Client: The target is a GNAT family acetyltransferase from Eubacteriales, with the sequence MVKREDLYGIAYYKKAVYYGSTKPDLRFRIAWNKKDDTLEAAVWKEPYCYDVTPEEEIERKVFSANDEGLCQITDWINEKAN

The starting nanobody, numbered sequentially along its chain, is QVQLVESGGGSVQPGESLRLSCQASGRGSNLYHRAWYRQAPGKQRELVARISKNEVTLYGDSAWGRFTISRDNTRNTVYLQMTSLNVEDTAVYYCNGIRFLDGNYLNYEEYWGRGTQVTVSS

Predicted starting complex, target first:
Amino acid sequence: MVKREDLYGIAYYKKAVYYGSTKPDLRFRIAWNKKDDTLEAAVWKEPYCYDVTPEEEIERKVFSANDEGLCQITDWINEKAN
Amino acid sequence: QVQLVESGGGSVQPGESLRLSCQASGRGSNLYHRAWYRQAPGKQRELVARISKNEVTLYGDSAWGRFTISRDNTRNTVYLQMTSLNVEDTAVYYCNGIRFLDGNYLNYEEYWGRGTQVTVSS
């Protein structure tokens, strides 16, 4: 289960893209869209990295680029890890 | 009082693998986050990988797909398994850890090791 403290703060996501994983087999990517000032979260299942995973296997959702958005991303990741 | 000691650094050729270890000791050394950062000459320190007590991992873009972080809480040790190494991975690798204070993730202490040199050259 992912907690908010397992993710970086918003300042980090505004500087770089970070990839992550949580048990049992969920991978995720969180990236800032500077133009819209939003966060795009992507989730997919093992075994491949983001770049080679078929597009139809990646699920994406957009959130506010702030701490509240990161909390919502945490909840969404946990929902998809089930 | 928390001490972080890295080991496993060294020189390797491109394409080879290397495993780094970081042991924590001292009072309060059961850290929530354990991480590896690296700093190459002339560059800023960057995240390589981080793992939480919940085994949630984060990776920097350069490490994603090639490096794996893991932790052994019984030995109070974290590992970085590096594969497919290339010249751009040459850096000092630092062990890092975070302890949260009073159950508040906004209030924390951060600890650093002295670093271990990894050199990739042919």

Consultant: All the complexes here are computer models, so both the structures and the binding outcomes are predictions, not measurements.

Client: What does R50K+N54S do in the binder's CDR2?

Consultant: R50 hydrogen-bonds to the backbone of target D6 and rests against target Y8, while N54 hydrogen-bonds to D6. The variant is predicted to bind worse, and its placement on the target is uncertain. Shorter side chains may fail to reach D6, but the effects of the two replacements cannot be separated. The starting design remains the parent, the best design so far.

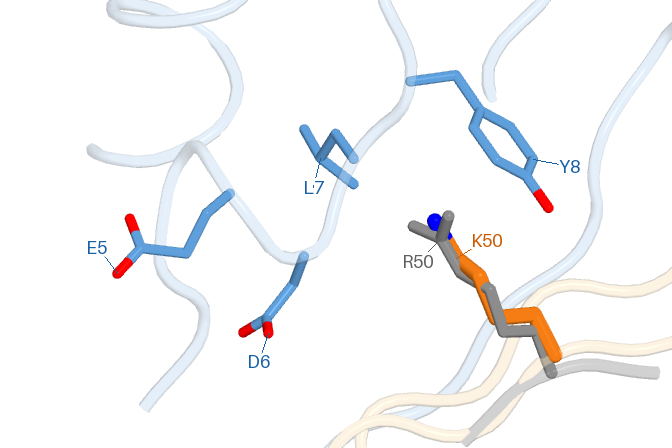
R50K is shown near target D6 and Y8, with the old side chain gray, the new one orange and target residues blue. Only one of the repeated predictions is pictured each time, with dashes for its possible hydrogen bonds; the text goes by what most predictions agree on, which may be fewer bonds.

Client: How about V56S, in the same loop?

Consultant: V56 lies against target V2 and D6. With serine, the modelled interface deteriorates sharply and no reliable binding position emerges. A small polar group probably cannot supply valine's compact hydrophobic packing.

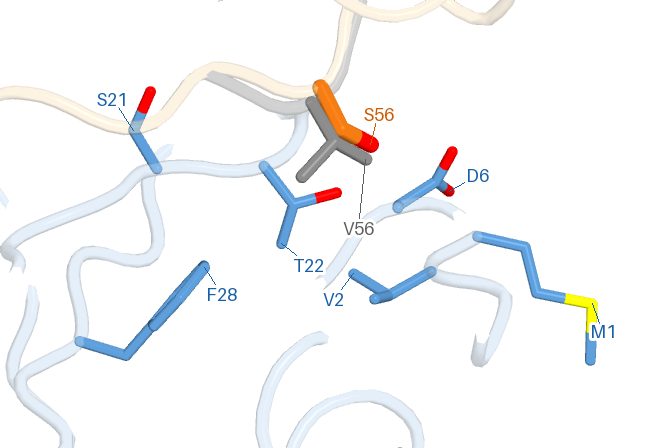
V56S is laid onto the parent's pose near target V2, D6 and F28.

Client: And Y32N+V56G?

Consultant: Y32, in CDR1, touches target E5 and hydrogen-bonds to D6, next to where V56 meets V2 and D6. This variant is predicted to bind far worse, with no dependable docking arrangement. Losing both the aromatic ring and the valine side chain plausibly leaves this patch poorly covered, though neither can be blamed alone.

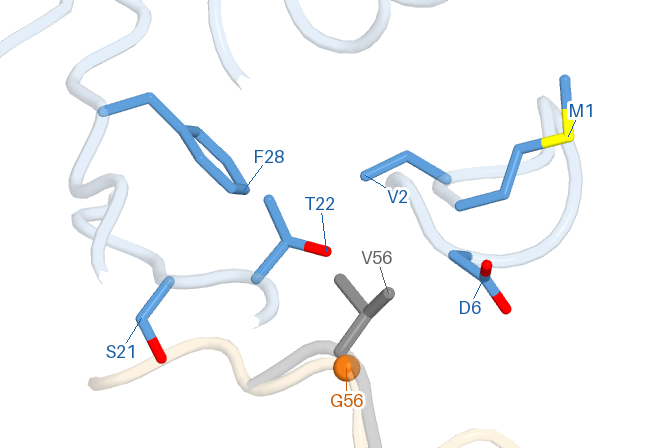
V56G is overlaid on the parent's pose beside target V2, D6 and F28.

Client: What happens with S52D?

Consultant: The hydroxyl of S52, in CDR2, hydrogen-bonds to target D6. Aspartate makes the modelled interface deteriorate badly, leaving the binder's position unresolved. It is larger than serine and puts a negative charge beside another, so crowding and repulsion are both likely.

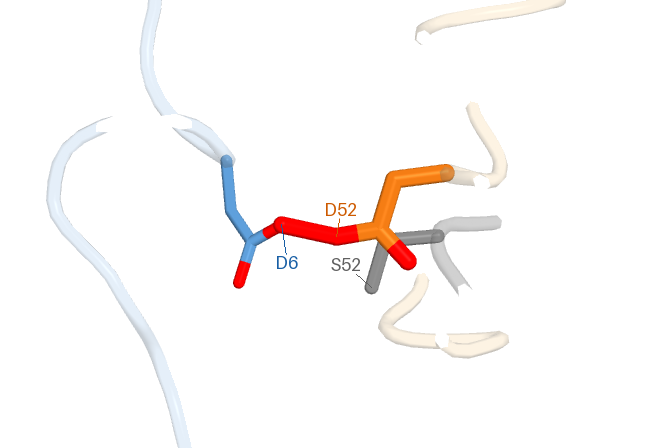
S52D is shown beside target D6.

Client: What about V56R?

Consultant: This exchanges the valine touching target V2 and D6 for a long, positive side chain. Predicted binding is much worse, and the model cannot settle on an orientation. Arginine could in principle pair with D6, but its failure alongside serine's suggests that this spot needs a compact nonpolar shape.

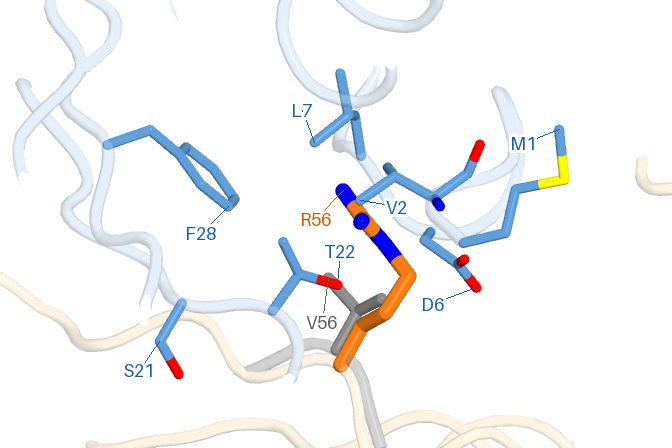
V56R is superimposed on the parent's pose near target V2, D6 and F28.

Client: How does S52T fare?

Consultant: Threonine keeps the hydroxyl that S52 offers to target D6 and adds a methyl group. The modelled interface deteriorates, and the new contacts are too uncertain to read. There may be little room for a branched side chain here.

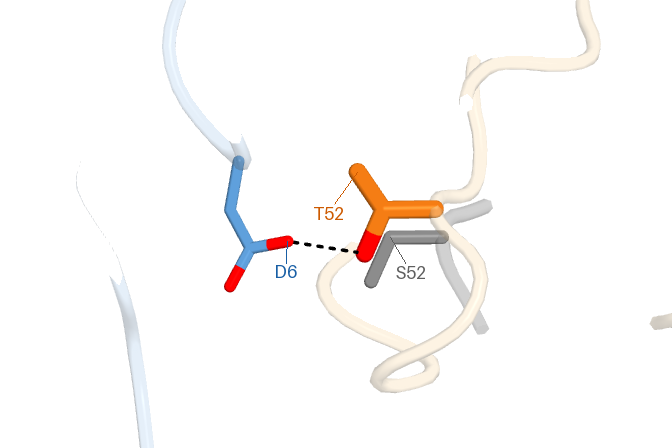
S52T appears next to target D6.

Client: And Y32P?

Consultant: It replaces the tyrosine that leans on target E5 and bonds to D6. The variant is predicted to bind worse, without a trustworthy placement. Proline has neither the aromatic ring nor the hydroxyl, and it may also constrain CDR1 awkwardly.

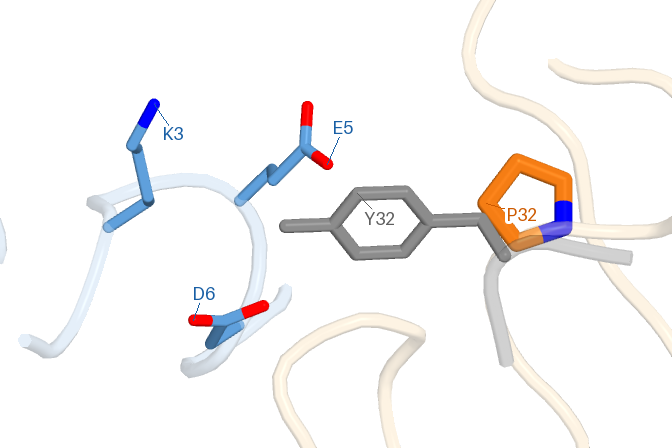
Y32P is shown with target K3, E5 and D6.

Client: What does T57E do?

Consultant: T57, in CDR2, pairs backbone to backbone with S21 on a target strand, and also hydrogen-bonds to that serine's backbone and side chain. The modelled interface improves greatly, so this variant becomes the parent.

E57 keeps the backbone pairing and a bond to the S21 side chain, but drops the additional backbone bond. Nearby, binder N54 now rests against D6. Glutamate may suit the serine hydroxyl as an acceptor, yet these modest changes do not explain so large a gain.

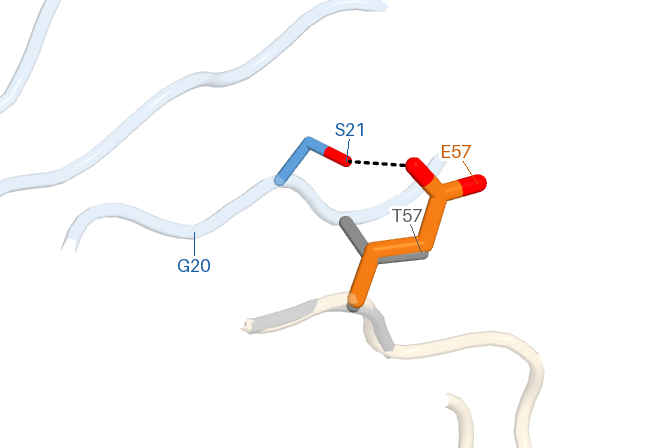
T57E is shown alongside target G20 and S21.

Client: With E57 in place, what about R50F?

Consultant: R50 still bonds to the backbone of target D6 and touches Y8. With phenylalanine, the design is predicted to bind far worse. The ring contacts D6 and Y8 but offers no hydrogen bond.

Binder N54, D61 and E110 gain bonds to target M1, Y19 and Y12, respectively. Meanwhile, binder V56 and L58 lose touch with F28 and L7, and E57 loses its bond to the S21 side chain. The rigid, nonpolar ring seems to shift CDR2 out of its fit, and the new bonds do not compensate.

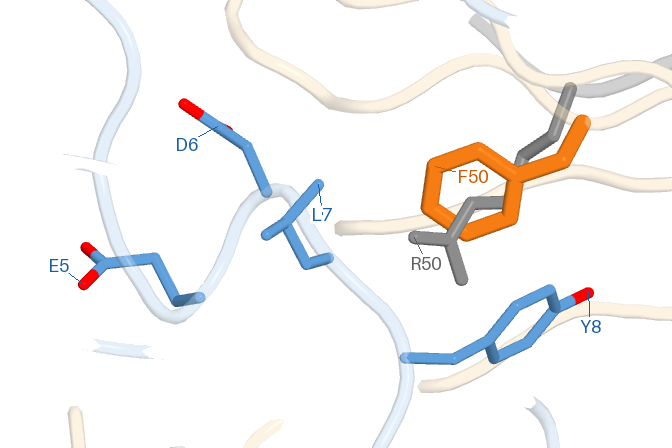
R50F is shown near target D6, L7 and Y8.

Client: Over in CDR3, what does F100G do?

Consultant: F100 lies against E5, in a target helix. The modelled interface deteriorates with glycine, which makes no lasting contact. Binder Y105 also loses its packing on R4 and E5 and its hydrogen bond to D67. The phenylalanine probably helps hold the loop in position as well as touching the target.

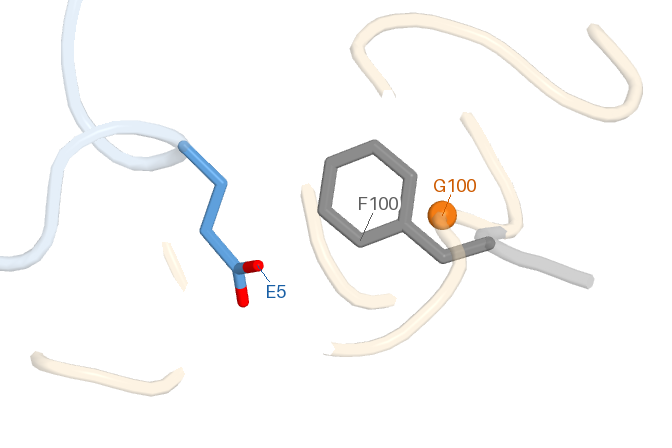
F100G is shown beside target E5.

Client: How about Y32K?

Consultant: Lysine brings a positive charge to where tyrosine touches target E5 and bonds to D6. Predicted binding is worse. K32 forms a salt bridge with E5, but sits close to the like charge of target K3 and gives up the D6 bond. Binder H33 and N54 stop packing against D6, and V56 against F28. The salt bridge apparently cannot make up for the support tyrosine gives this patch.

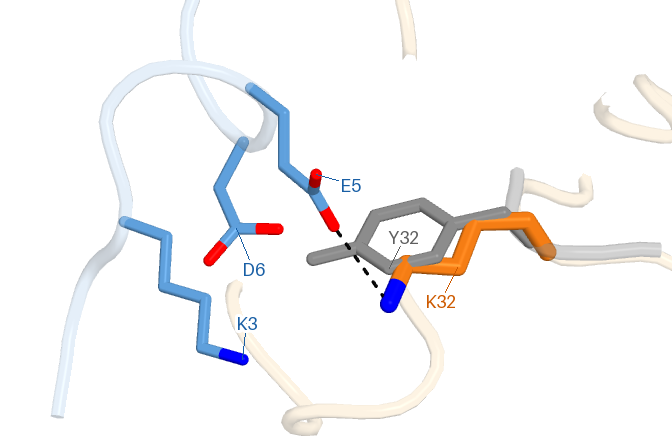
Y32K is shown among target K3, E5 and D6.

Client: What does S52T do now that the parent carries E57?

Consultant: In this parent, S52 both bonds to and presses against target D6. The modelled interface deteriorates steeply. T52 keeps both interactions and binder R50 gains a bond to Y8, but binder H33 loses its packing on D6 and L58 on L7. The extra methyl may nudge its neighbours aside, so preserving a hydrogen bond need not preserve the fit.

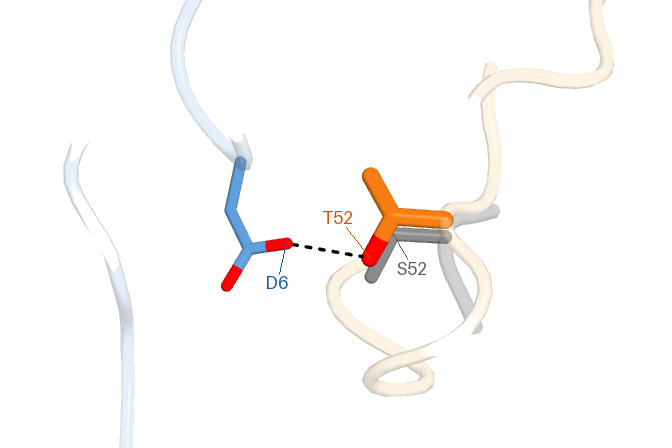
S52T is drawn with target D6 in the design carrying E57.

Client: And Y32E+V56R?

Consultant: Y32 contacts target E5 and D6, while V56 sits against V2, D6 and F28. The pair is predicted to bind much worse, and no credible arrangement is found. Glutamate would face acidic residues, and arginine would occupy a largely hydrophobic spot. V56R alone is damaging in the starting design, so the contribution of Y32E is unclear.

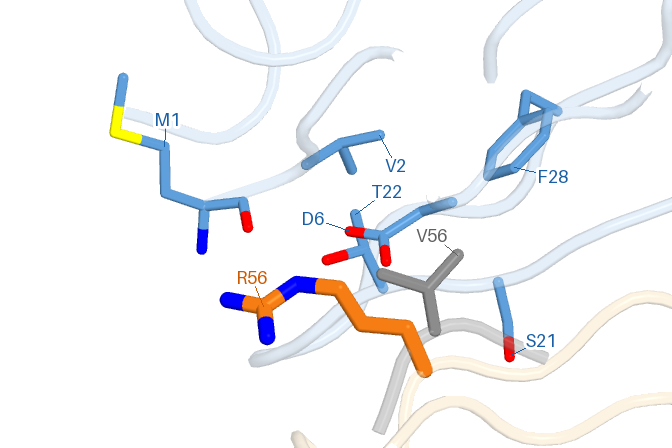
V56R from this pair is laid onto the parent's pose near target V2, D6 and F28.

Client: What about E55D+L106Y?

Consultant: E55, in CDR2, touches target K23 and forms a salt bridge with it. L106, in CDR3, has no persistent target contact. Here the modelled interface improves, and both replacements pass into the new parent.

D55 keeps the packing and salt bridge with a shorter side chain. Y106 hydrogen-bonds to target D67, while binder Y105 loses its own bond to that residue. A less flexible salt bridge or a better placed hydroxyl could help, but neither replacement is tested alone.

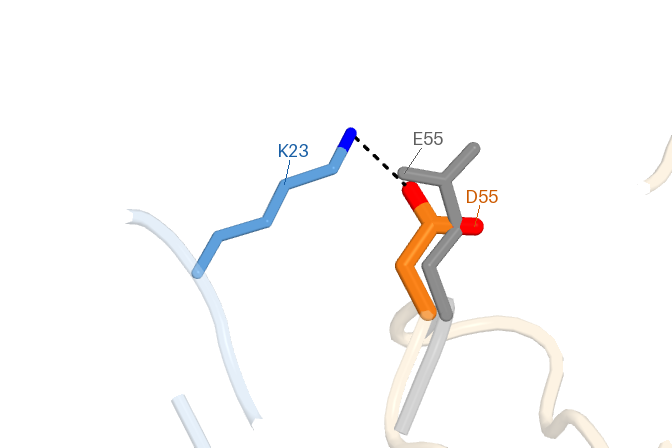
E55D is shown with target K23.

Client: How does L58Y+F100N compare with that parent?

Consultant: L58, in CDR2, nestles against target L7, Y8 and F28, and F100 touches E5. The variant is predicted to bind far worse, and where it would sit is unclear. Tyrosine may overfill the leucine's hydrophobic site, while asparagine removes the ring that seems to support CDR3. Either or both could be responsible.

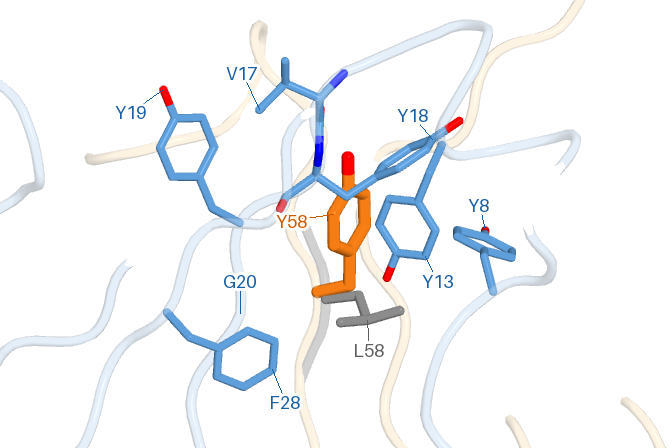
L58Y is overlaid on the parent's pose near target Y8, Y18 and F28.

Client: What does G28P do?

Consultant: Binder G28, in CDR1, makes no sustained contact with the target. The modelled interface is essentially unchanged, and proline stays clear of the target too. Any stiffening of the loop brings no evident benefit, so the parent keeps glycine.

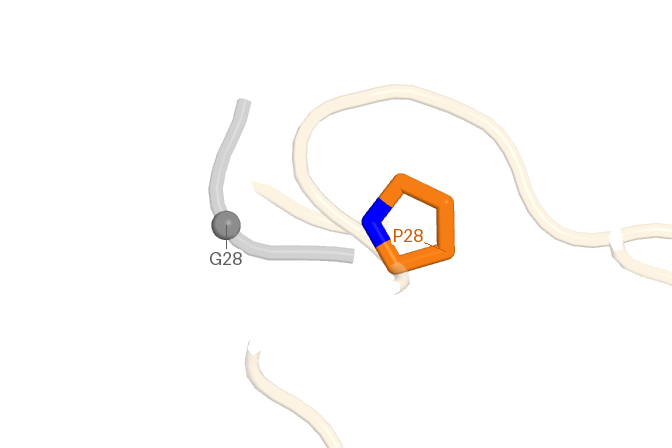
G28P is shown with the old binder laid onto the new pose and no target residue close enough to draw.

Client: And going back with E57T?

Consultant: E57 pairs with the backbone of target S21 and bonds to its side chain. Restoring threonine makes the design bind worse in the prediction. T57 keeps those bonds and regains the additional one to the S21 backbone. Glutamate is thus favored in both directions, for reasons the hydrogen bonds do not reveal, and it stays.

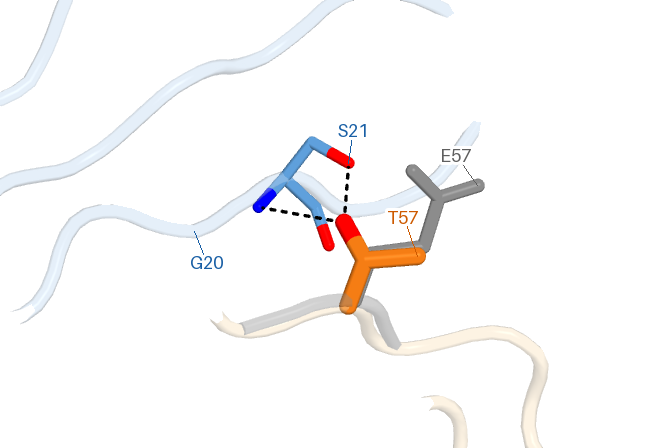
E57T is shown next to target G20 and S21.

Client: What happens with R50N?

Consultant: It shortens and neutralizes the residue that bonds to the backbone of target D6 and touches Y8. The variant is predicted to bind better and becomes the parent. N50 gives up the D6 bond, but both hydrogen-bonds to Y8 and rests against it.

In the framework, binder Y37 switches its bond from Y8 to target Y12, which binder L47 now touches too. Binder L58 trades contact with L7 for Y18. A small polar residue may let these target tyrosines settle against the binder in a way that phenylalanine does not.

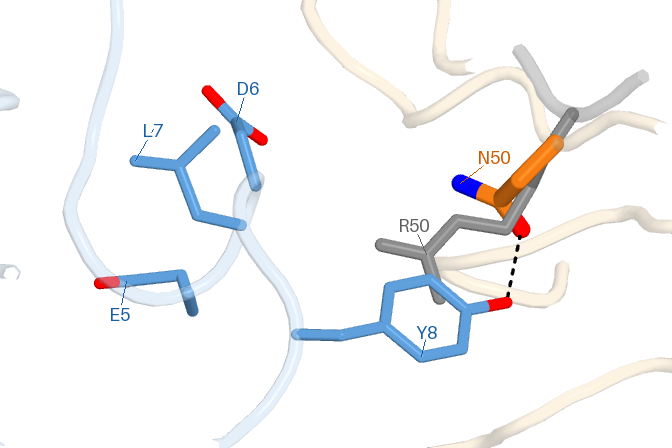
R50N is shown near target D6 and Y8.

Client: Which design is best overall?

Consultant: The one carrying R50N+E55D+T57E+L106Y. It is predicted to bind far better than the start, and its interface is modelled with confidence. Its sequence is QVQLVESGGGSVQPGESLRLSCQASGRGSNLYHRAWYRQAPGKQRELVANISKNDVELYGDSAWGRFTISRDNTRNTVYLQMTSLNVEDTAVYYCNGIRFLDGNYYNYEEYWGRGTQVTVSS

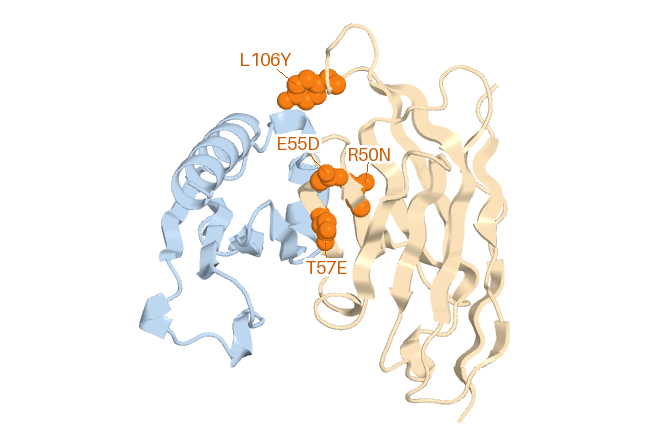
The final complex is shown with the target pale blue, the binder pale orange and the side chains that differ from the start as orange spheres.

Client: So what does this target want from a binder?

Consultant: The predictions favor a close, uncharged polar fit around target D6, supplied by binder Y32, H33, S52 and N54. Position 32 does best as tyrosine and 52 as a small serine. Beside them, compact hydrophobic V56 covers target V2 and F28, and L58 meets Y8, Y18 and F28. At 50, a short polar side chain that bonds to Y8 is preferred.

Along the target strand, binder E57, Y59 and D61 pair with the backbones of S21, Y19 and V17, with glutamate favored over threonine at 57. An acidic residue at 55 meets target K23. Framework Y37, L47 and W64 contact target tyrosines. In CDR3, aromatic F100 and Y105 cover E5, and in the final model both Y105 and Y106 bond to D67.

The predictions argue against branching or negative charge at 52, serine or arginine at 56, phenylalanine at 50, and removing the rings at 32 or 100. A new salt bridge or hydrogen bond appears to be a poor trade when it disturbs the packing around target D6 and F28.